# Reading nanobody mutations against phosphoribosylpyrophosphate synthetase

Target, phosphoribosylpyrophosphate synthetase from Bacteroidota (possibly a single domain): MKYYDTLIEAINALKLKGFTQDFNVKEDTIYCPVLKMNYKPKEFEIVEKHRFEGMSSVDDNSILYAISTKSGVKGLLVDSYGIYSSVSKEMLDKLK

Starting nanobody (both chains are numbered sequentially): AVQLQASGGGFVQPGGSLRLSCAASGFTSIILGRGWFRQAPGKEREFVSAISLIDGSTYYADSVKGRFTISRDNSKNTVYLQMNSLRAEDTATYYCAATNVVTVAGLSEDSVNYWGQGTQVTVSS

A model of the two together, with the target as the first chain:
């Protein structure tokens, strides 16, 4: 596993590895806005996971996922810790 | 959370200029793009401009290219929209936007993670 100093450094490196699509978490799926596609936990894999600590106190940490779907879509999900309280156990276990 | 505060709207004559500002505060470390949308009465909100915080690339709707310029001041965590050669059809409520997605070219509403309050721009003689 490769370590990156900053979120932006990691994003640039992962884009060069082909992770060029965007994902957002939508309830029990990840959503690709460009393709307008939702993927359930069994439909994607987390290839890399990188955590970055912020300078301020609570909920300041970000996490970067490099994701590959079973349909061959590769992309990035950037989020903070707080979002996991609103997803199903299956999605939480997948992203944890 | 992220909070966005837009300002700088007002009344202007056709051909005039305004500069909008959008200051961001709160947990901004996951913000990768900033932009502007606008909504005229009775119309859908439409993309105006975006700037990537990754590489500084800028993007514009065709209707505003050559007249509007988006820029940023990272020391103030603020983006600006310089609006020149204003026309009546630019009359709208302008909303600043922030996104945690990497790709901001052709930024759509469903990629926006945080919205600011609107600021009114009225272009009238």

All structures and mutation effects described here come from computation, not from laboratory measurement.

## Step 1: L32F/N100D

Q: The starting nanobody is our first reference. Its L32, in CDR1, rests against target V78, which N100 in CDR3 only grazes. What does L32F/N100D do?

A: Computed binding goes down sharply, and no reliable bound arrangement emerges. The ring may be too bulky, or the new charge poorly suited to a hydrophobic neighbour, but the pair cannot separate these effects.

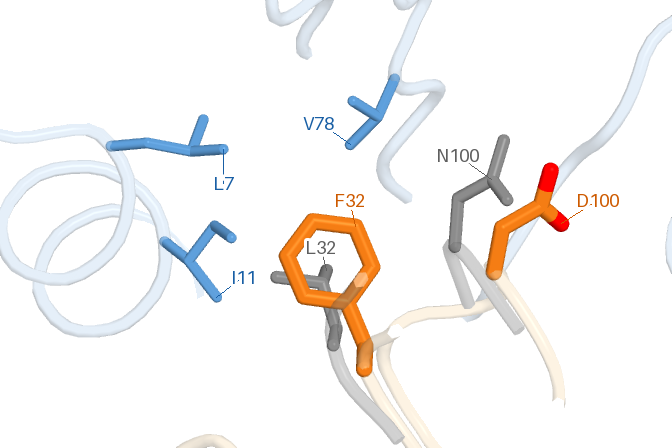
L32F/N100D near target L7, I11 and V78, with old side chains in gray, new ones in orange and target residues in blue. Throughout, dashed lines are the polar contacts of just the one model drawn; only those that persist from model to model count as bonds in the text.

## Step 2: D110Y

Q: In CDR3, D110 hydrogen-bonds to target Y31 and forms a salt bridge with target K36. How does D110Y compare?

A: Computed binding is about level, so the reference stays. The tyrosine gives up those polar interactions and lies against K36, while binder V101 gains contact with target N24. The new packing may offset the loss.

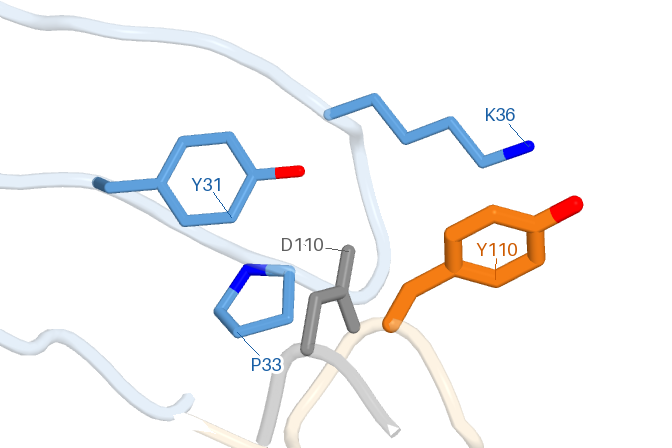
D110Y beside target Y31, P33 and K36.

## Step 3: L32H/N100D

Q: L32H/N100D returns to the binder residues beside target V78, now with a polar ring replacing leucine. What follows?

A: The pair is predicted to impair binding, though less than in step 1, and its placement is uncertain. N100D is common to both, but so is the loss of leucine, so either could be responsible.

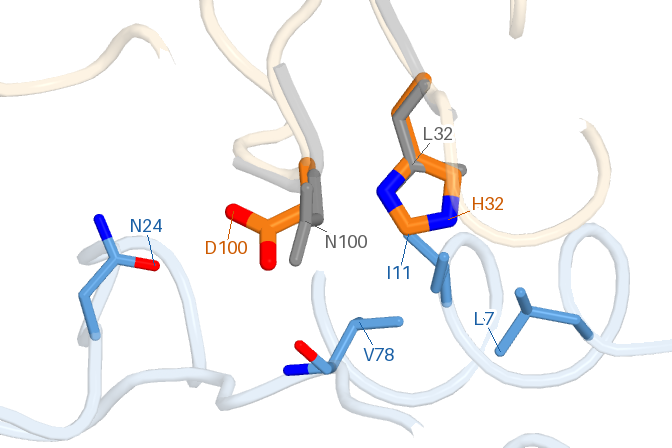
L32H/N100D laid onto the reference's pose, with target L7, I11, N24 and V78.

## Step 4: I30T/V101R

Q: I30 in CDR1 touches target strand residues S62 and V78, and V101 in CDR3 touches target loop residue D22. Is I30T/V101R expected to help or hurt?

A: It is expected to hurt. Arginine near an aspartate looks attractive on paper, but there is no dependable model to show such a pairing, or to say which mutation carries the cost.

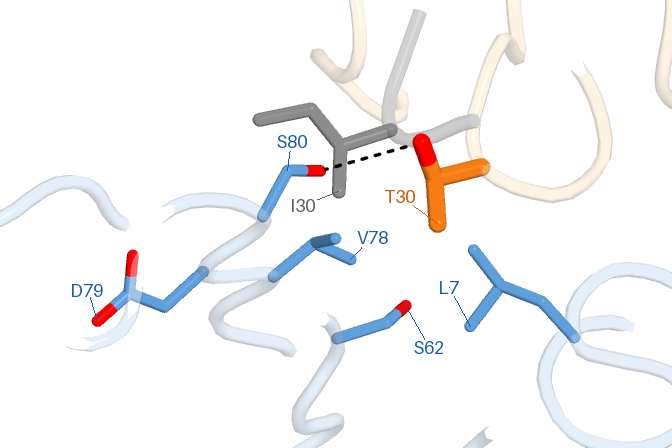
I30T among target L7, S62, V78 and S80.

## Step 5: I30L/S111I

Q: I30L/S111I moves the branch point of the binder side chain on target S62 and V78, and enlarges the CDR3 serine that meets target P33. How does the interface respond?

A: The modelled interface deteriorates severely, leaving no trustworthy contacts to inspect. Both new side chains are hydrophobic, but one or both may have an unsuitable shape for the space available.

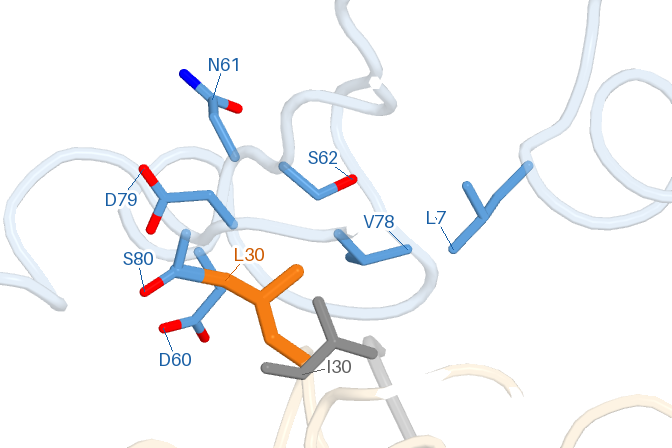
I30L with target L7, D60, S62, V78 and S80.

## Step 6: L32K/T103K

Q: Binder L32 contacts target V78, while T103 in CDR3 hydrogen-bonds to target D22 through both backbone and side chain. What happens with L32K/T103K?

A: Computed binding drops steeply, and the nanobody has no well-defined position. Lysine at 32 could bury a charge on a hydrophobic surface, and lysine at 103 could be repelled by target K15. Neither is tested alone.

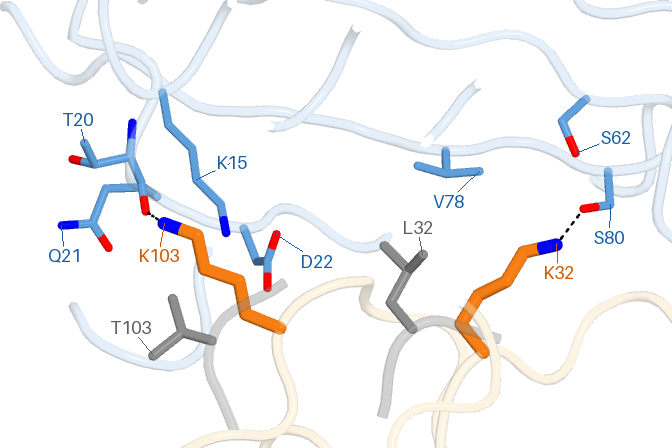
L32K/T103K with target K15, D22, S62 and V78.

## Step 7: V102N

Q: V102 in CDR3 leans on I11 in a target helix, and its backbone hydrogen-bonds to target D22. What is the effect of V102N?

A: A large loss of binding is predicted, with no convincing complex. Asparagine is more polar than valine and lacks its branch at the beta carbon, so it probably fits less well against I11.

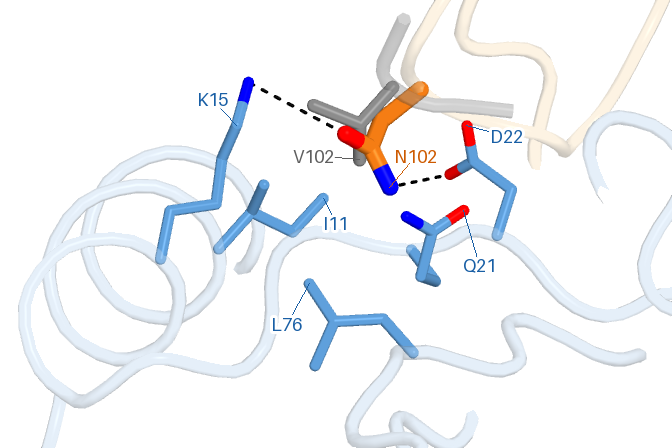
V102N near target I11, K15, D22 and L76.

## Step 8: V102D

Q: V102D puts a negative charge at the same binder position, where valine meets target I11 and D22, with target K15 nearby. How does it fare?

A: This mutation is expected to hurt badly, and its contacts cannot be assigned. Any attraction to K15 is plausibly outweighed by repulsion from D22 and the cost of stripping water from a carboxylate beside I11.

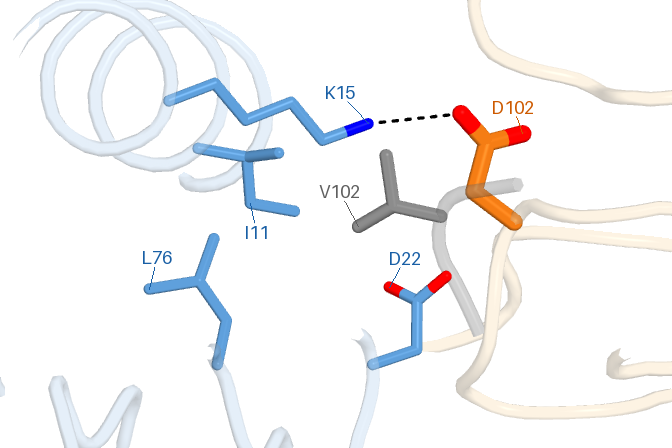
V102D near target I11, K15, D22 and L76.

## Step 9: S111I

Q: Binder S111 sits against target loop residue P33. What does S111I do on its own?

A: Computed binding goes down, and the docking is unclear. Isoleucine may crowd a spot that suits a small polar residue. The loss is milder than in step 5, suggesting that I30L adds a penalty there.

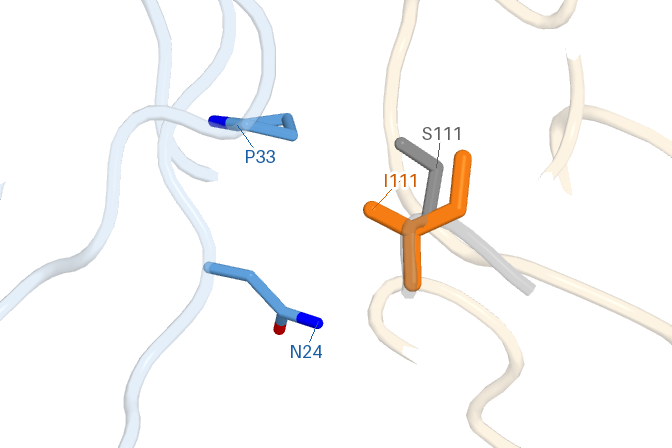
S111I beside target N24 and P33.

## Step 10: L32M/N100S

Q: Binder L32 lies on target V78, and binder N100 brushes it. What comes of the uncharged pair L32M/N100S?

A: The modelled interface holds about steady, and the pair is not kept. M32 touches target L7 as well as V78, S100 hydrogen-bonds to target N24, and binder I30 picks up target D79. This region seems to tolerate a flexible hydrophobic chain at 32 together with a small neutral one at 100.

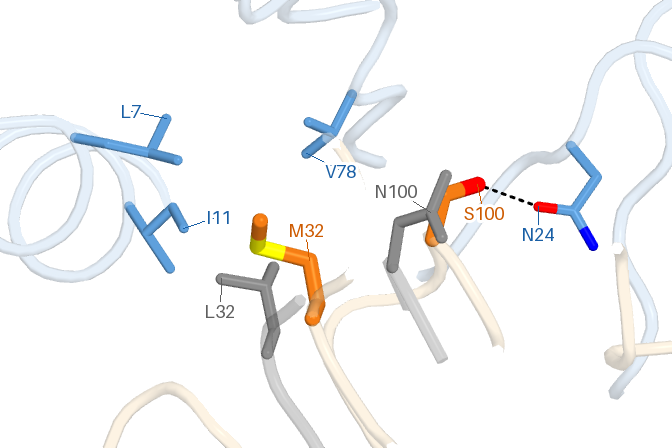
L32M/N100S with target L7, I11, N24 and V78.

## Step 11: T103R

Q: Binder T103 hydrogen-bonds to the acidic target residue D22. Which way does T103R move computed binding?

A: It goes down, and no settled arrangement is found. Although D22 offers an opposite charge, target K15 is also close and may disfavor a long, positive side chain. That would agree with step 6.

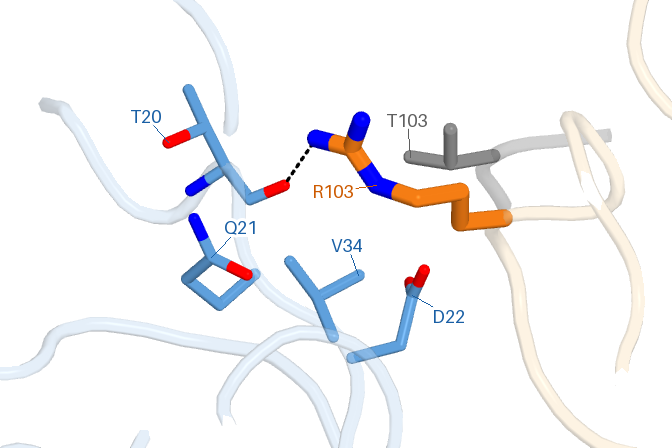
T103R near target T20, Q21, D22 and V34.

## Step 12: F27H

Q: F27 in CDR1 has no consistent contact with the target in the reference. Does F27H make a difference?

A: Predicted binding is essentially unchanged, so phenylalanine stays. Histidine finds no lasting partner either, which probably explains why the exchange matters so little.

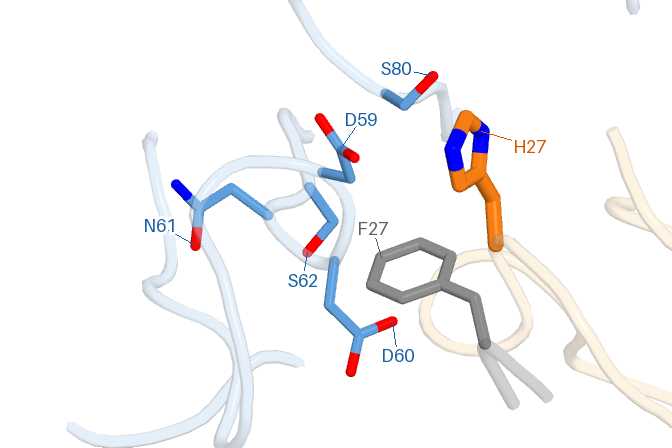
F27H with target D59, D60, N61, S62 and S80.

## Step 13: V102T

Q: V102T swaps a methyl group for a hydroxyl on the binder valine that contacts target I11 and D22. What is the result?

A: The modelled interface improves, and this variant becomes the reference. T102 keeps the I11 contact and the backbone bond to D22, adding side-chain hydrogen bonds to target K15 and D22 and a backbone bond to K15. The side chain of binder T103 switches from D22 to K15, and binder I30 reaches target L7. Unlike asparagine or aspartate, threonine preserves valine's branched shape, which likely lets it add polar bonds without sacrificing fit.

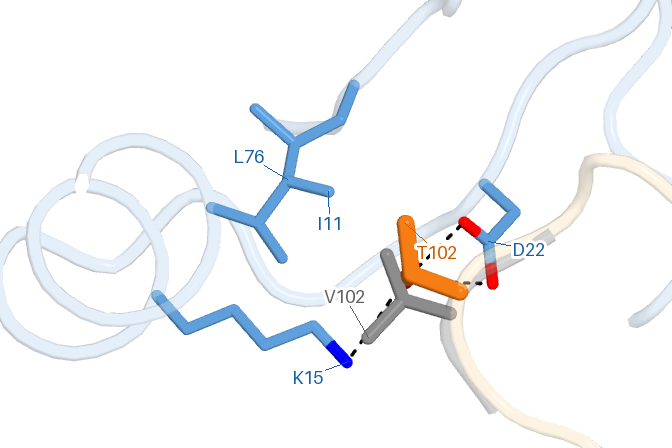
V102T among target I11, K15, D22 and L76.

## Step 14: L53F/T103E

Q: L53 in CDR2 skims target I8. Binder T103 now hydrogen-bonds to target K15 and, through its backbone, to target D22. How does L53F/T103E compare?

A: Computed binding goes up, and both mutations join V102T in the reference. F53 still only skims I8, and E103 keeps the backbone bond to D22 but loses the hydrogen bond to K15. Binder L32 gains target I11, while binder I30 leaves target L7 and T102 loses its backbone bond to K15.

These contacts do not clearly explain the gain. A negative charge near K15 may be favorable, but neither mutation can be credited alone.

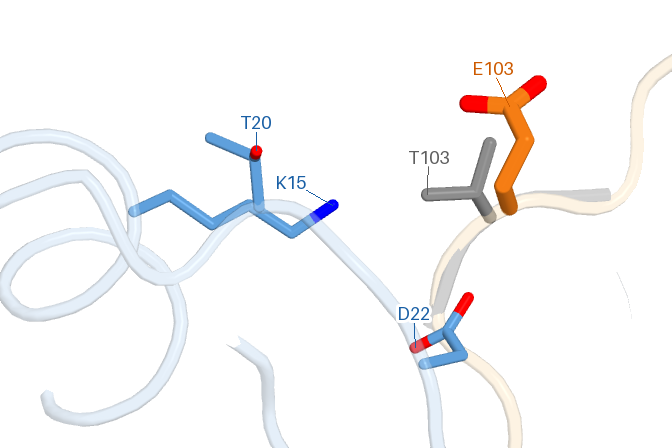
T103E beside target K15, T20 and D22.

## Step 15: I54L/D110E

Q: I54 in CDR2 lightly touches target helix residues I8, I11 and N12, while binder D110 engages target Y31 and K36. What does I54L/D110E do?

A: It is predicted to impair binding and is set aside. L54 settles against I8 and I11, and E110 retains the hydrogen bond and salt bridge. However, packing against Y31 disappears, as does the contact of binder S111 with target P33. The longer acid may displace this part of CDR3, though I54L could also contribute.

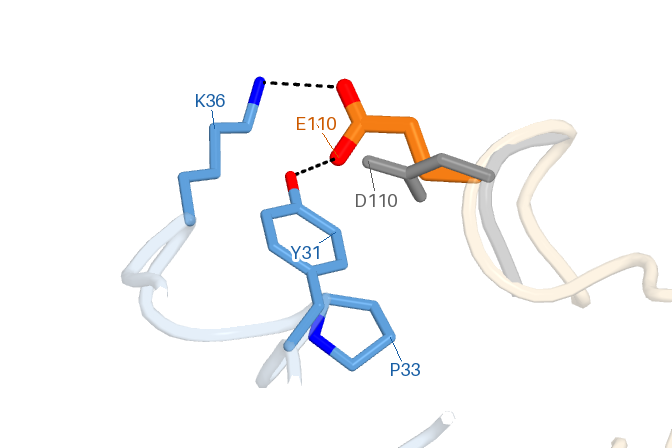
D110E with target Y31, P33 and K36.

## Step 16: V101G

Q: Binder V101 rests on target D22. What happens when V101G removes its side chain?

A: Computed binding hardly moves, and the reference keeps valine. Glycine makes only faint contact with D22, but binder E103 gains a salt bridge to target K15, binder I30 meets target D79, and binder D110 meets target P33. Small adjustments elsewhere may compensate for the missing side chain.

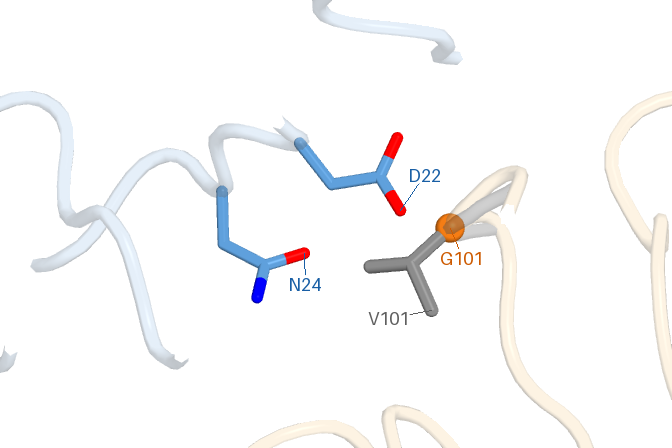
V101G near target D22 and N24.

## Step 17: T102E

Q: Binder T102 nestles among target I11, K15 and D22, hydrogen-bonding to the lysine and the aspartate. How does T102E fare?

A: The modelled interface deteriorates greatly and its geometry becomes uncertain, so threonine stays. As with V102D, an acid probably conflicts with D22, and glutamate also lacks the compact shape shared by valine and threonine.

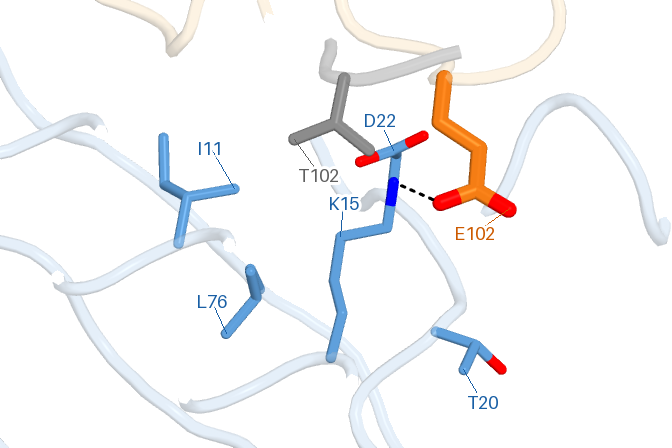
T102E among target I11, K15, D22 and L76.

## Step 18: I30G

Q: Binder I30 lies across target S62, V78 and S80. What follows when I30G takes that side chain away?

A: The mutation is predicted to improve binding and enters the reference. G30 only grazes those residues and target L7, but binder T28 and S29 now form backbone hydrogen bonds to target D60, and the S29 side chain bonds to it too. Less bulk or more backbone freedom probably lets CDR1 approach this loop, something threonine and leucine would be less able to allow.

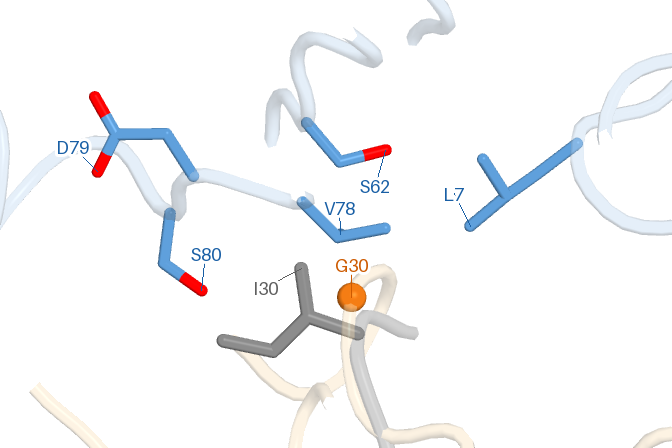
I30G with target L7, S62, V78 and S80.

## What the predictions favor

The best design overall carries I30G/L53F/V102T/T103E. Its computed binding is far better than that of the start, and its interface is modelled with confidence.

Final nanobody: AVQLQASGGGFVQPGGSLRLSCAASGFTSGILGRGWFRQAPGKEREFVSAISFIDGSTYYADSVKGRFTISRDNSKNTVYLQMNSLRAEDTATYYCAATNVTEVAGLSEDSVNYWGQGTQVTVSS

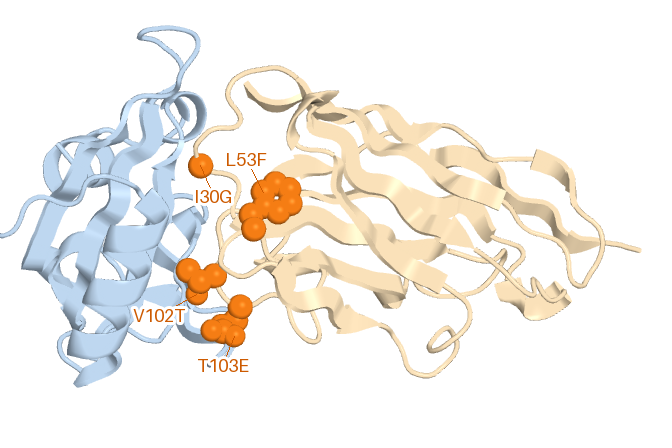
The whole final complex, with the target in pale blue, the binder in pale orange and side chains that differ from the start as orange spheres.

In CDR3, the predictions favor a compact, beta-branched residue at 102. Threonine does best, touching target I11 while hydrogen-bonding to K15 and D22, whereas asparagine, aspartate and glutamate are heavily penalized. Next door, binder E103 bonds to D22 through its backbone and, in the final model, forms a salt bridge with K15, although its benefit is never separated from that of L53F. Both variants with a positive charge at 103 lose computed binding.

Further along, binder D110 holds target Y31 and K36, binder S111 fits against target P33, and both S111 and binder N113 hydrogen-bond to target N24. Serine is preferred to isoleucine at 111. Tyrosine at 110 and glycine at 101 are tolerated without gain.

In CDR1, the models favor glycine at 30, with T28 and S29 bonding to target D60 and F27 now resting on target D59 and D60. Binder position 32 appears to suit leucine or methionine against the target's hydrophobic L7, I11 and V78 patch, alongside a neutral polar residue at binder position 100. Rings or lysine at 32 and aspartate at 100 look best avoided, bearing in mind that each appears only in paired mutations.